The target is a YCII-related domain-containing protein from Mycobacteriaceae.

Target sequence: MFLFRLIPPRADFAQTMTDIEQHTMHLHMTYWQELLAAGRVVVYGPVADPEGVWGLGVLRAADRAEALAIAEDDPSVRAGVNTFEVLEIMGGTTG

Starting antibody Fv, numbered sequentially along each chain: VH: EVQLVESGGGLVQPGRSLRLSCTASGFTFSDYWMSWVRQAPGKGLEWVAEIRTEETNYHTEYAESVKGRFTISRDDSKSIVYLQMNSLRTEDTALYYCTRLNDKKGKPGSGGYLYMDVWGKGTTVTVSS VL: DIQMTQSPSSVSASVGDRVTITCRASQSVGDLLNWYQQKPGKAPKLLIYAASNLQSGVPSRFSGSGSGTDFTLTISSLQPEDFASYFCQQTLLRPYTFGGGTKVEME

A model of the two together, with the target as the first chain:
């Protein structure tokens, strides 16, 4: 399993989105909803970090290369609104 | 000087195969996503396929019209991208361009915009009985 | 698929004219709209990326504007070398669709 971290362009992004940014994030949410429906996601959602809200996804991928390709296709990454990190979850256990 | 030079086009019968090559020079080929775009005679442009870099184990994507018939690949040591075209149809007749995608890796502070900033001159594929 | 509709399909103009070409997406593409120029017998050349960013080496008489679904390429004062076809392209979602093109020709 792989951790996907969606990194906002600024700390107050969740509170200060422009109309274009809001539309991009709608496409981003649709993308992750489709991944979830396809069984490729364990969980996704915003993280209430005191230093600013960011996005979490936990991916079911065969390897890091597959997880990276999924991350590169995220509309918010494609649009240049957000950047990302992909990290392997060592020994992850699900309920 | 950044260049892309396509080759391998020709006249083939429907159902046959053809392999296109695109030789890149003047830039660090292995850092860039590459793609093929085609233009049928007197028509507009159609994206065909993309291939990414080693970081994603050369992830590929295809237009639905060619999926299962065409295979994009690359050889970073030779700076060449290929398009293997199987089961060719008359509607595949076009001028085929090799393109470089401006590739921003999803790292903090990187732009994520995709655009085709370098094009080759194209190679013609004619599929006719 | 996101459909890209360009208008007009052709325009007749004279050197010095202001030329405006529009591109409409069937759904919002944010800023992910590129413009290319193609002269007869030549490969396309990138003019503008991400709706409004002028590619290096492209004359400043070219400009792009718009966001979402409606985009415009403007040539402020047409030059002899600008008679060509112009294509928009969205790259937000695959397939990366192009508009049908606009031919700018001498009146």
């Amino acid at each position: 399993m792989f951790l996907f971290r969606l990194i906002p362009p600024r700390a107050d992004f969740a509170q200060t989105m422009t109309d274009i940014e809001q539309h991009t994030m709608h496409l981003h949410m649709t993308y992750w909803q489709e991944l979830l429906a396809a069984g490729r996601v364990v969980v996704y959602g915003p993280v209430a970090d005191p230093e600013g809200v960011w996005g979490l996804g936990v991916l079911r991928a065969a390897d890091r290369a597959e997880a990276l390709a999924i991350a590169e296709d995220d509309p918010s990454v494609r649009a240049g609104v957000n950047t990302f990190e992909v990290l392997e979850i060592m020994g992850g256990t699900t309920g | 000087e950044v260049q892309l030079v396509e080759s391998g086009g020709g006249l083939v019968q429907p159902g046959r195969s053809l392999r296109l090559s695109c030789t890149a020079s003047g830039f660090t080929f292995s850092d860039y996503w590459m793609s093929w775009v085609r233009q049928a005679p007197g028509k507009g442009l159609e994206w065909v396929a993309e291939i990414r870099t080693e970081e994603t184990n050369y992830h590929t994507e295809y237009a639905e019209s060619v999926k299962g018939r065409f295979t994009i690949s690359r050889d970073d040591s030779k700076s060449i991208v290929y398009l293997q075209m199987n089961s060719l149809r008359t509607e595949d007749t076009a001028l085929y361009y090799c393109t470089r995608l401006n590739d921003k890796k999803g790292k903090p502070g990187s732009g994520g915009y995709l655009y085709m900033d370098v094009w080759g001159k194209g190679t013609t594929v004619t599929v006719s009985s | 698929d996101i459909q890209m509709t360009q208008s007009p399909s052709s325009v007749s103009a004279s050197v010095g004219d202001r030329v405006t070409i529009t591109c409409r997406a069937s759904q919002s593409v944010g800023d992910l709209l590129n413009w290319y120029q193609q002269k007869p017998g030549k490969a396309p050349k990138l003019l503008i990326y991400a709706a409004s960013n002028l590619q290096s080496g492209v004359p400043s008489r070219f400009s792009g504007s718009g966001s979402g679904t409606d985009f415009t390429l403007t040539i402020s004062s047409l030059q002899p070398e600008d008679f060509a076809s112009y294509f928009c392209q969205q790259t937000l979602l695959r397939p990366y669709t192009f508009g049908g093109g606009t031919k700018v020709e001498m009146e």

All structures here are computer models, and the effects on binding are predicted from them rather than measured.

## Mutant 1

The edits are heavy-chain Tyr113Val and light-chain Asp31Met. Tyr113, in CDR-H3, rests against target Ala79 and hydrogen-bonds to its backbone, while Asp31, in CDR-L1, has no stable partner.

Predicted binding is improved, and this becomes the running best. Val113 only grazes target Arg78 and Met31 makes no lasting contact, so the contacts do not explain the gain.

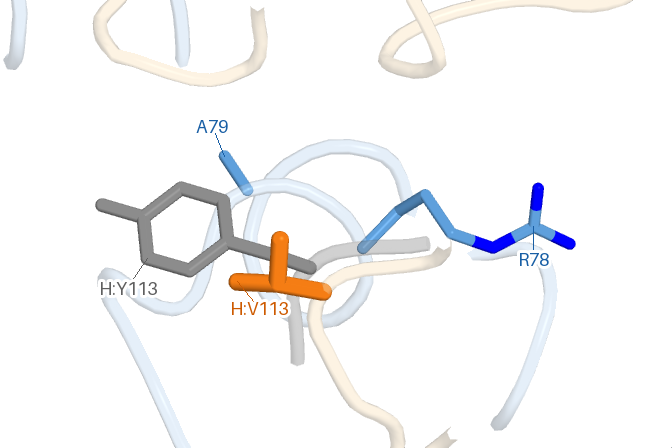
Heavy-chain Tyr113Val near target Arg78 and Ala79, with the old side chain gray, the new one orange and target residues blue. Here and below, any dashes link polar atoms that lie close in one sampled model; the text counts only contacts that most of the models share.

## Mutant 2

Heavy-chain Trp33Arg/Arg52His changes two residues facing an acidic patch. Trp33, in CDR-H1, lies against target Glu72. Arg52, in CDR-H2, forms salt bridges with target Glu72 and Asp73 and hydrogen-bonds to the Ala69 backbone.

Predicted affinity is much lower than for the running best. The antibody has no reliable placement, so new contacts cannot be read. A short, mostly neutral histidine probably cannot replace those salt bridges, though losing the tryptophan may also matter.

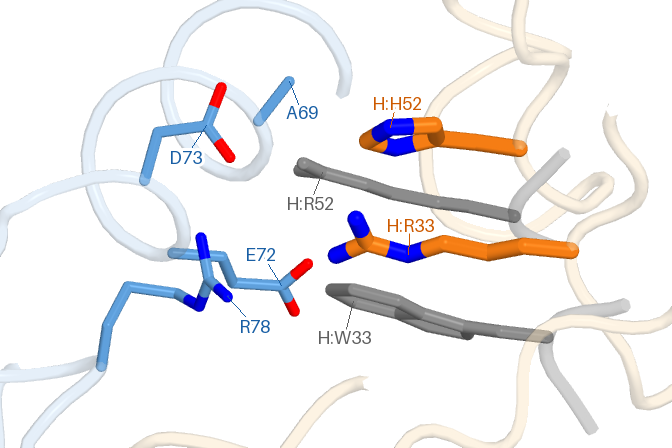
Heavy-chain Trp33Arg/Arg52His with target Ala69, Glu72, Asp73 and Arg78.

## Mutant 3

Heavy-chain Trp33Asn/Glu55Ser again replaces the ring against target Glu72, along with a CDR-H2 glutamate that touches target Leu68 and sits near the similarly charged Glu72.

The pair is expected to reduce affinity sharply, and the modelled complex is again uncertain. Any relief of charge repulsion seems outweighed by lost packing. Trp33 is a suspect shared with the previous mutant, although neither isolates it.

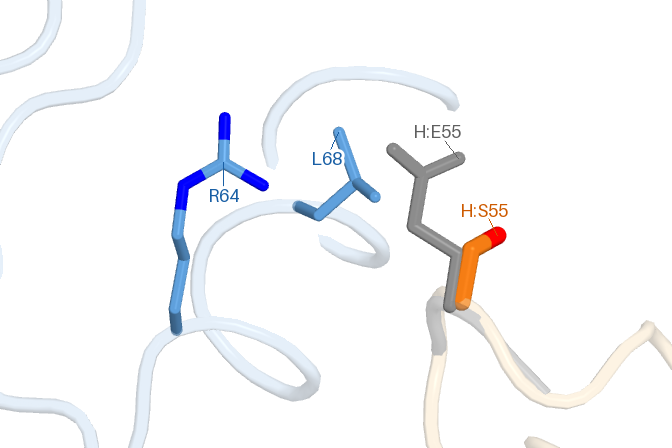
Heavy-chain Glu55Ser with target Arg64 and Leu68.

## Mutant 4

Heavy-chain Asn102Pro/Lys105Asn/Val113Gly alters CDR-H3. Asn102 and Lys105 have no consistent target contact, and Val113 just brushes target Arg78.

Predicted affinity is higher, and all three edits join the running best. Pro102 and Asn105 find no steady partner, but the backbones of heavy-chain Gly112 and Gly113 now hydrogen-bond to target Arg78, and light-chain Leu32 also packs against it. Glycine's freedom and proline's rigidity may together reshape the loop around that arginine.

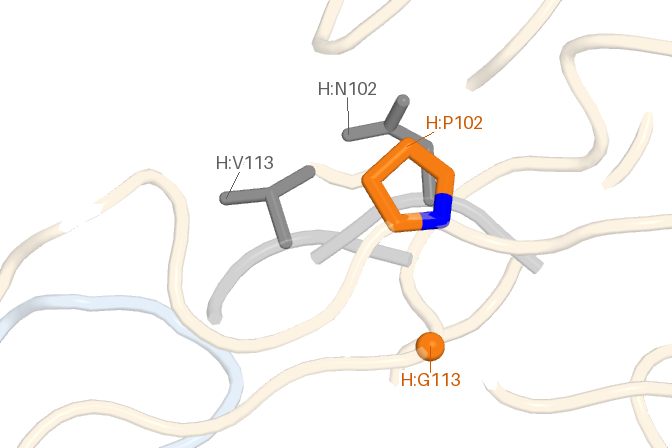
Heavy-chain Asn102Pro/Val113Gly, with the old binder laid onto the new pose.

## Mutant 5

Heavy-chain Trp33Arg/Gly109Met comes with light-chain Tyr96Asp. In the running best, Trp33 contacts target Glu72, Gly109 shares a backbone hydrogen bond with target Phe84, and Tyr96 both touches and hydrogen-bonds to target Arg78.

Predicted binding is greatly reduced. New salt bridges join Arg33 to target Glu72 and Asp96 to target Arg78, but Met109 only skims the surface. Arg78 also loses its hydrogen bonds to heavy-chain Gly112 and Gly113 and its packing with heavy-chain Leu114. The charge pairs apparently cannot make up for that fit.

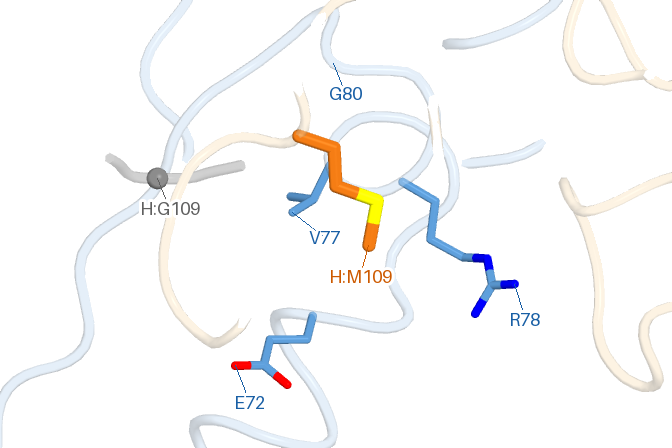
Heavy-chain Gly109Met near target Glu72, Val77, Arg78 and Gly80, with the old binder overlaid on the new pose.

## Mutant 6

Light-chain Arg94Gly/Tyr96Ser changes two CDR-L3 residues. Arg94 forms a salt bridge with target Asp73, and Tyr96 holds target Arg78 through packing and a hydrogen bond.

The result is a far lower predicted affinity. Neither small replacement keeps a contact, which suggests that at least one of these long side chains is an important anchor.

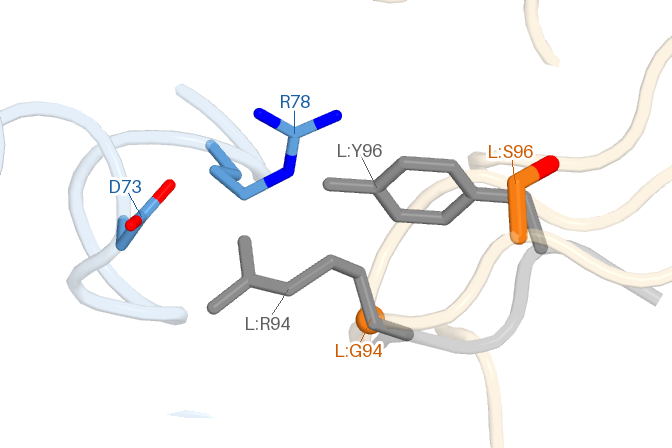
Light-chain Arg94Gly/Tyr96Ser with target Asp73 and Arg78.

## Mutant 7

Heavy-chain Leu101Ile is paired with light-chain Leu93Arg. Leu101 has no regular target partner, while Leu93, in CDR-L3, sits against target Leu27 and Pro75.

These edits are expected to enhance affinity, and both enter the running best. Arg93 reaches target Glu34 to form a salt bridge, while Ile101 remains without a partner. The antibody shifts, bringing heavy-chain Pro108 onto target Thr83 and exchanging the glycines' earlier bonds to target Arg78 for a backbone-to-backbone bond from heavy-chain Gly113. The new salt bridge plausibly contributes, though its effect is not isolated.

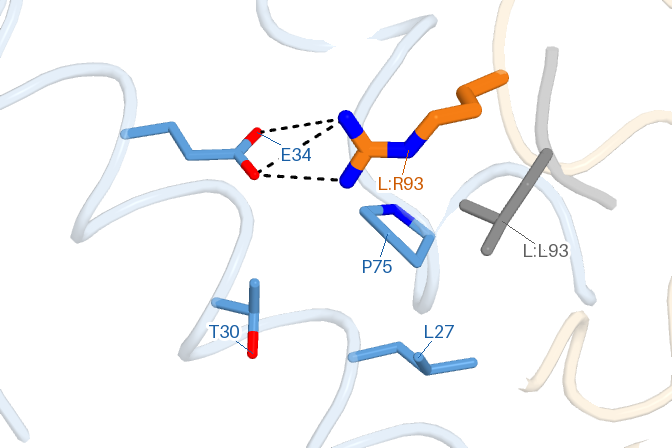
Light-chain Leu93Arg with target Leu27, Thr30, Glu34 and Pro75.

## Mutant 8

This one combines heavy-chain Asn57Tyr/Pro108Ile with light-chain Ser28Arg. Pro108 rests on target Thr83. The other contacts are faint: Asn57 with target Ala65, and Ser28 with target His23 and Leu27.

Predicted binding is reduced. Tyr57 packs against target Ala65, Ile108 meets target Glu72 instead of Thr83, and Arg28 remains marginal. Replacing proline may loosen CDR-H3, at a cost the tyrosine contact does not cover.

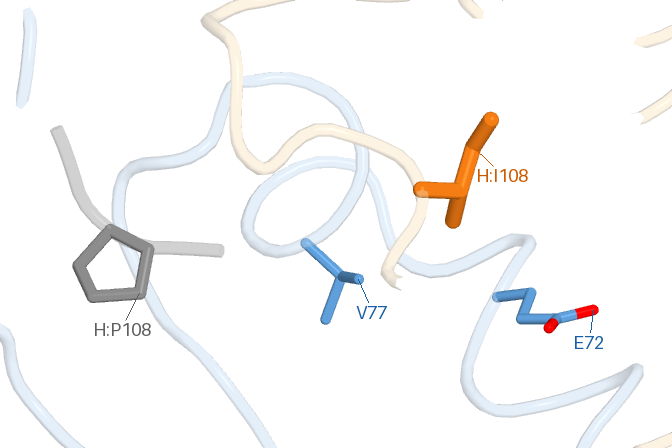
Heavy-chain Pro108Ile near target Glu72 and Val77, with the old binder overlaid on the new pose.

## Mutant 9

Heavy-chain Thr56Arg/Leu114Asp puts charges at two packing positions, where Thr56 touches target Leu68 and Leu114 lies against target Arg78.

Predicted affinity is much lower. Arg56 forms a salt bridge with target Glu72, as Asp114 does with target Arg78. However, heavy-chain Arg52 loses its hydrogen bond to target Ala69, and heavy-chain Glu55 leaves target Leu68. Charged groups must shed water to pair, so these bridges may be worth less than the packing they displace.

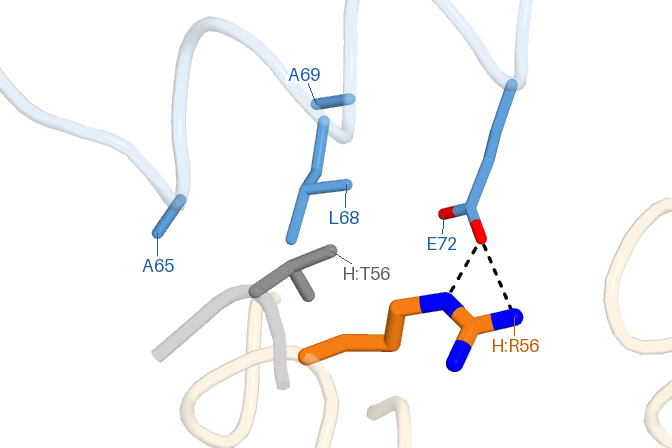
Heavy-chain Thr56Arg with target Ala65, Leu68, Ala69 and Glu72.

## Mutant 10

The edits are heavy-chain Glu55Arg/Gly113Tyr and light-chain Leu92Ser. Glu55 contacts target Leu68, Gly113 bonds to the backbone of target Arg78, and Leu92 covers target Leu27 and Pro75.

Together they are expected to reduce affinity greatly. Arg55 still touches Leu68, and Tyr113 keeps the backbone bond while regaining its original contacts with target Ala79. Ser92, however, leaves the hydrophobic patch, and heavy-chain Pro108 comes off target Thr83. Lost nonpolar contact is a likely cause.

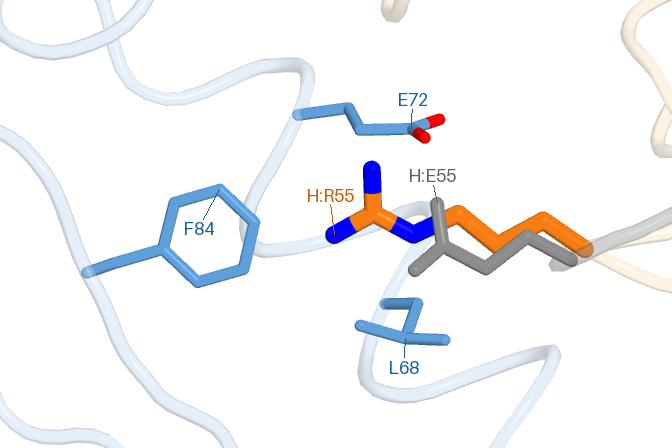
Heavy-chain Glu55Arg with target Leu68, Glu72 and Phe84.

## Mutant 11

Heavy-chain Gly112Arg comes with light-chain Met31Trp. Gly112 lightly touches target Arg78, Ala79 and Gly80, while Met31 by now packs against target Ile20 and Ala79.

Predicted binding is strongly reduced. Arg112 gains a salt bridge to target Glu72 and packing on target Val77, and takes over the backbone-to-backbone bond with Arg78. Trp31 keeps only Ile20, and heavy-chain Pro108 loses target Thr83. The extra bulk may disturb how the loops sit.

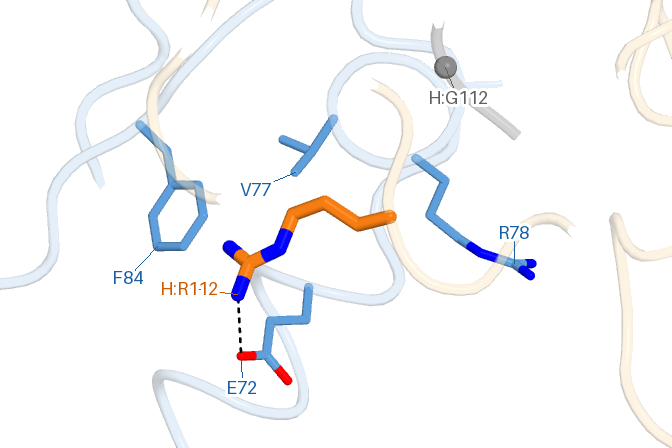
Heavy-chain Gly112Arg near target Glu72, Val77, Arg78 and Phe84, with the old binder overlaid on the new pose.

## Mutant 12

Heavy-chain Arg52Ala/Lys107Ser replaces the arginine that engages target Ala69, Glu72 and Asp73, plus a lysine that scarcely reaches target Thr83.

Affinity is predicted to be far lower. Neither new residue holds a contact, and heavy-chain Thr56 also parts from target Leu68. Since Lys107 touches so little, losing the Arg52 network is the likelier explanation.

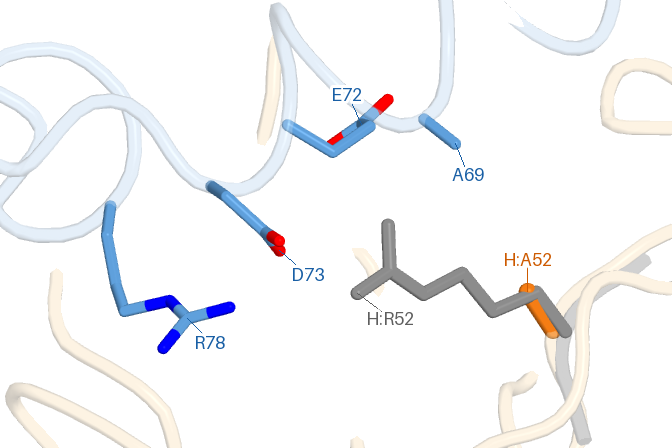
Heavy-chain Arg52Ala with target Ala69, Glu72, Asp73 and Arg78.

## Mutant 13

Heavy-chain Arg52Lys and light-chain Arg93Asn change two arginines, the first paired with target Glu72 and Asp73 and the second with target Glu34.

A large reduction in predicted binding follows. Lys52 preserves the salt bridges and the hydrogen bond to target Ala69, whereas Asn93 loses Glu34 and heavy-chain Pro108 loses target Thr83. That points toward position 93, although lysine may also be an imperfect substitute for arginine's broad guanidinium group.

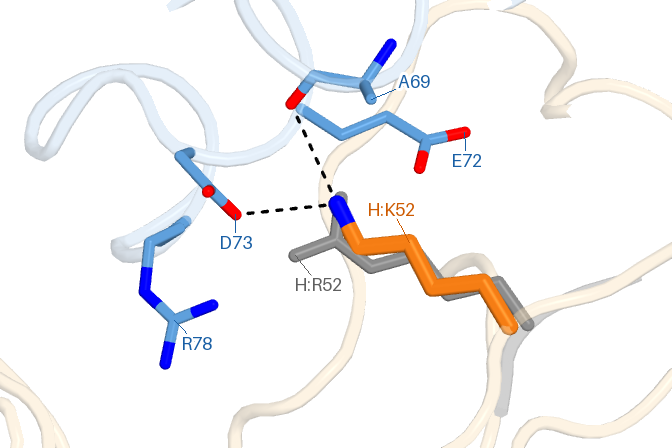
Heavy-chain Arg52Lys with target Ala69, Glu72, Asp73 and Arg78.

## Mutant 14

Heavy-chain Thr56Asn is combined with light-chain Gly30Tyr. Thr56 leans on target Leu68, and Gly30, in CDR-L1, grazes target Leu27.

Predicted affinity is much lower, and the modelled arrangement is too uncertain for contacts to explain why. Asparagine lacks threonine's methyl group, and tyrosine may not fit where glycine does, but both ideas are conjecture.

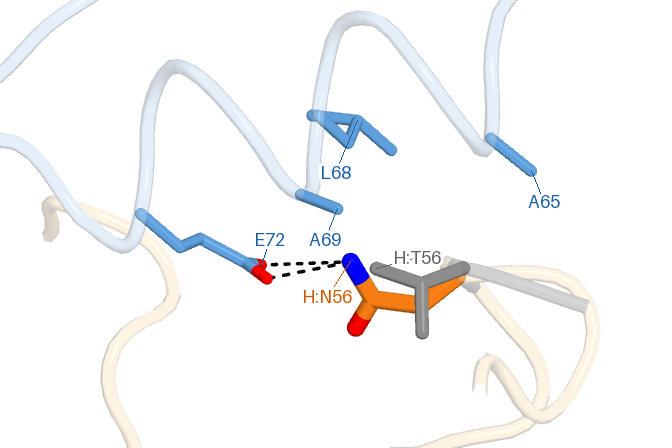
Heavy-chain Thr56Asn with target Ala65, Leu68, Ala69 and Glu72.

## Mutant 15

Heavy-chain Thr56Tyr changes the same neighbor of target Leu68. Light-chain Ser28Leu accompanies it, at a position in glancing contact with target His23 and Leu27.

This combination is expected to reduce affinity severely. Tyr56 spreads over target Leu68, Ala69 and Glu72, hydrogen-bonding to the last, and Leu28 settles against His23. But the antibody shifts: heavy-chain Trp33 and Arg52 lose their hold on Glu72, and Arg52 loses its hydrogen bond to Ala69. The large ring probably displaces more useful neighbors.

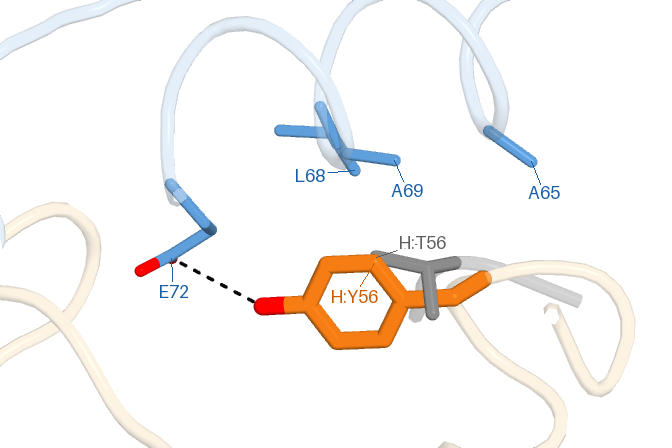
Heavy-chain Thr56Tyr with target Ala65, Leu68, Ala69 and Glu72.

## Mutant 16

Light-chain Val29Trp/Leu92Trp enlarges two hydrophobic residues. Val29 only just reaches target Leu27, while Leu92 contacts both Leu27 and target Pro75.

Predicted affinity is lower. Trp29 stays peripheral, and Trp92 keeps the leucine's partners while adding target Thr30. The contacts do not account for the decline, though two bulky rings might strain the loops.

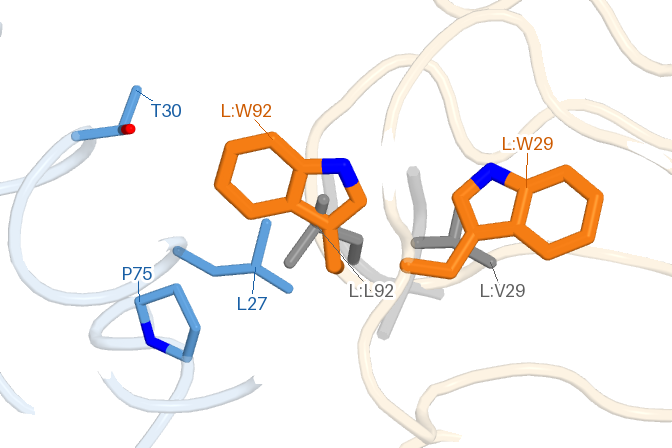
Light-chain Val29Trp/Leu92Trp with target Leu27, Thr30 and Pro75.

## Mutant 17

Heavy-chain Leu114Arg and light-chain Arg93Ser replace the leucine against target Arg78 and the arginine paired with target Glu34.

Predicted binding is greatly reduced. Arg114 forms a salt bridge with target Asp73 and bonds to the backbone of target Glu72, but it puts positive charge beside Arg78, which loses its hydrogen bond to light-chain Tyr96. Ser93 no longer reaches Glu34. Both the disturbance around Arg78 and the missing salt bridge may contribute.

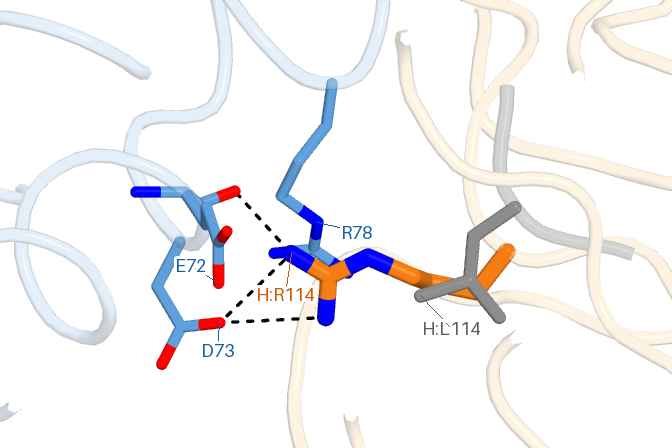
Heavy-chain Leu114Arg with target Glu72, Asp73 and Arg78.

## What the predictions favor

The overall best is mutant 7, which also carries forward the gains of mutants 1 and 4. It differs from the start by heavy-chain Leu101Ile/Asn102Pro/Lys105Asn/Tyr113Gly and light-chain Asp31Met/Leu93Arg. Its predicted affinity is far higher than the starting antibody's, and its interface is modelled with confidence.

Final sequence: VH: EVQLVESGGGLVQPGRSLRLSCTASGFTFSDYWMSWVRQAPGKGLEWVAEIRTEETNYHTEYAESVKGRFTISRDDSKSIVYLQMNSLRTEDTALYYCTRIPDKNGKPGSGGGLYMDVWGKGTTVTVSS VL: DIQMTQSPSSVSASVGDRVTITCRASQSVGMLLNWYQQKPGKAPKLLIYAASNLQSGVPSRFSGSGSGTDFTLTISSLQPEDFASYFCQQTLRRPYTFGGGTKVEME

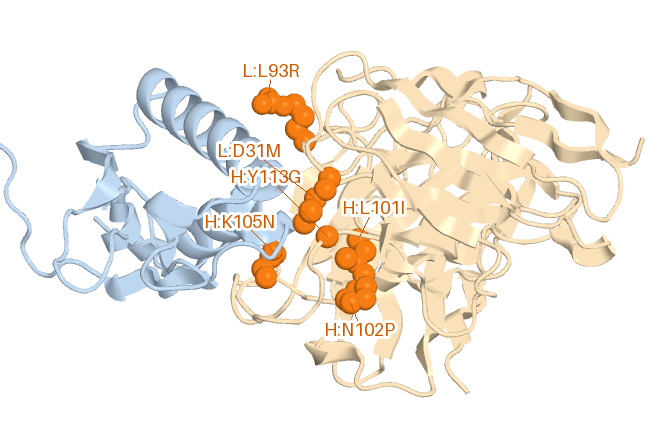
The whole final complex, with the target pale blue, the binder pale orange and side chains that differ from the start as orange spheres.

Every mutant changes several residues, so preferences at single positions are inferences. The predictions favor positive side chains facing the target's acids: heavy-chain Arg52 at Glu72 and Asp73, light-chain Arg94 at Asp73, and light-chain Arg93 at Glu34. Target Arg78 seems best held by uncharged groups, with backbone hydrogen bonds from heavy-chain Gly113 and light-chain Thr91, a hydrogen bond from light-chain Tyr96, and packing from heavy-chain Leu114 and light-chain Leu32.

Around these, the models favor keeping heavy-chain Trp33 against target Glu72 and using moderately sized side chains for the other packing sites. Heavy-chain Thr56 and Pro108 meet target Leu68 and Thr83 respectively, light-chain Met31 covers target Ile20 and Ala79, and light-chain Leu92 covers target Leu27 and Pro75.

The predictions argue against shortening the anchoring side chains, placing either charge at heavy-chain 114, or adding bulk at heavy-chain 56, 112 and 113 or in CDR-L1. An extra salt bridge is not expected to help if it disrupts the contacts that already hold target Glu72 and Arg78.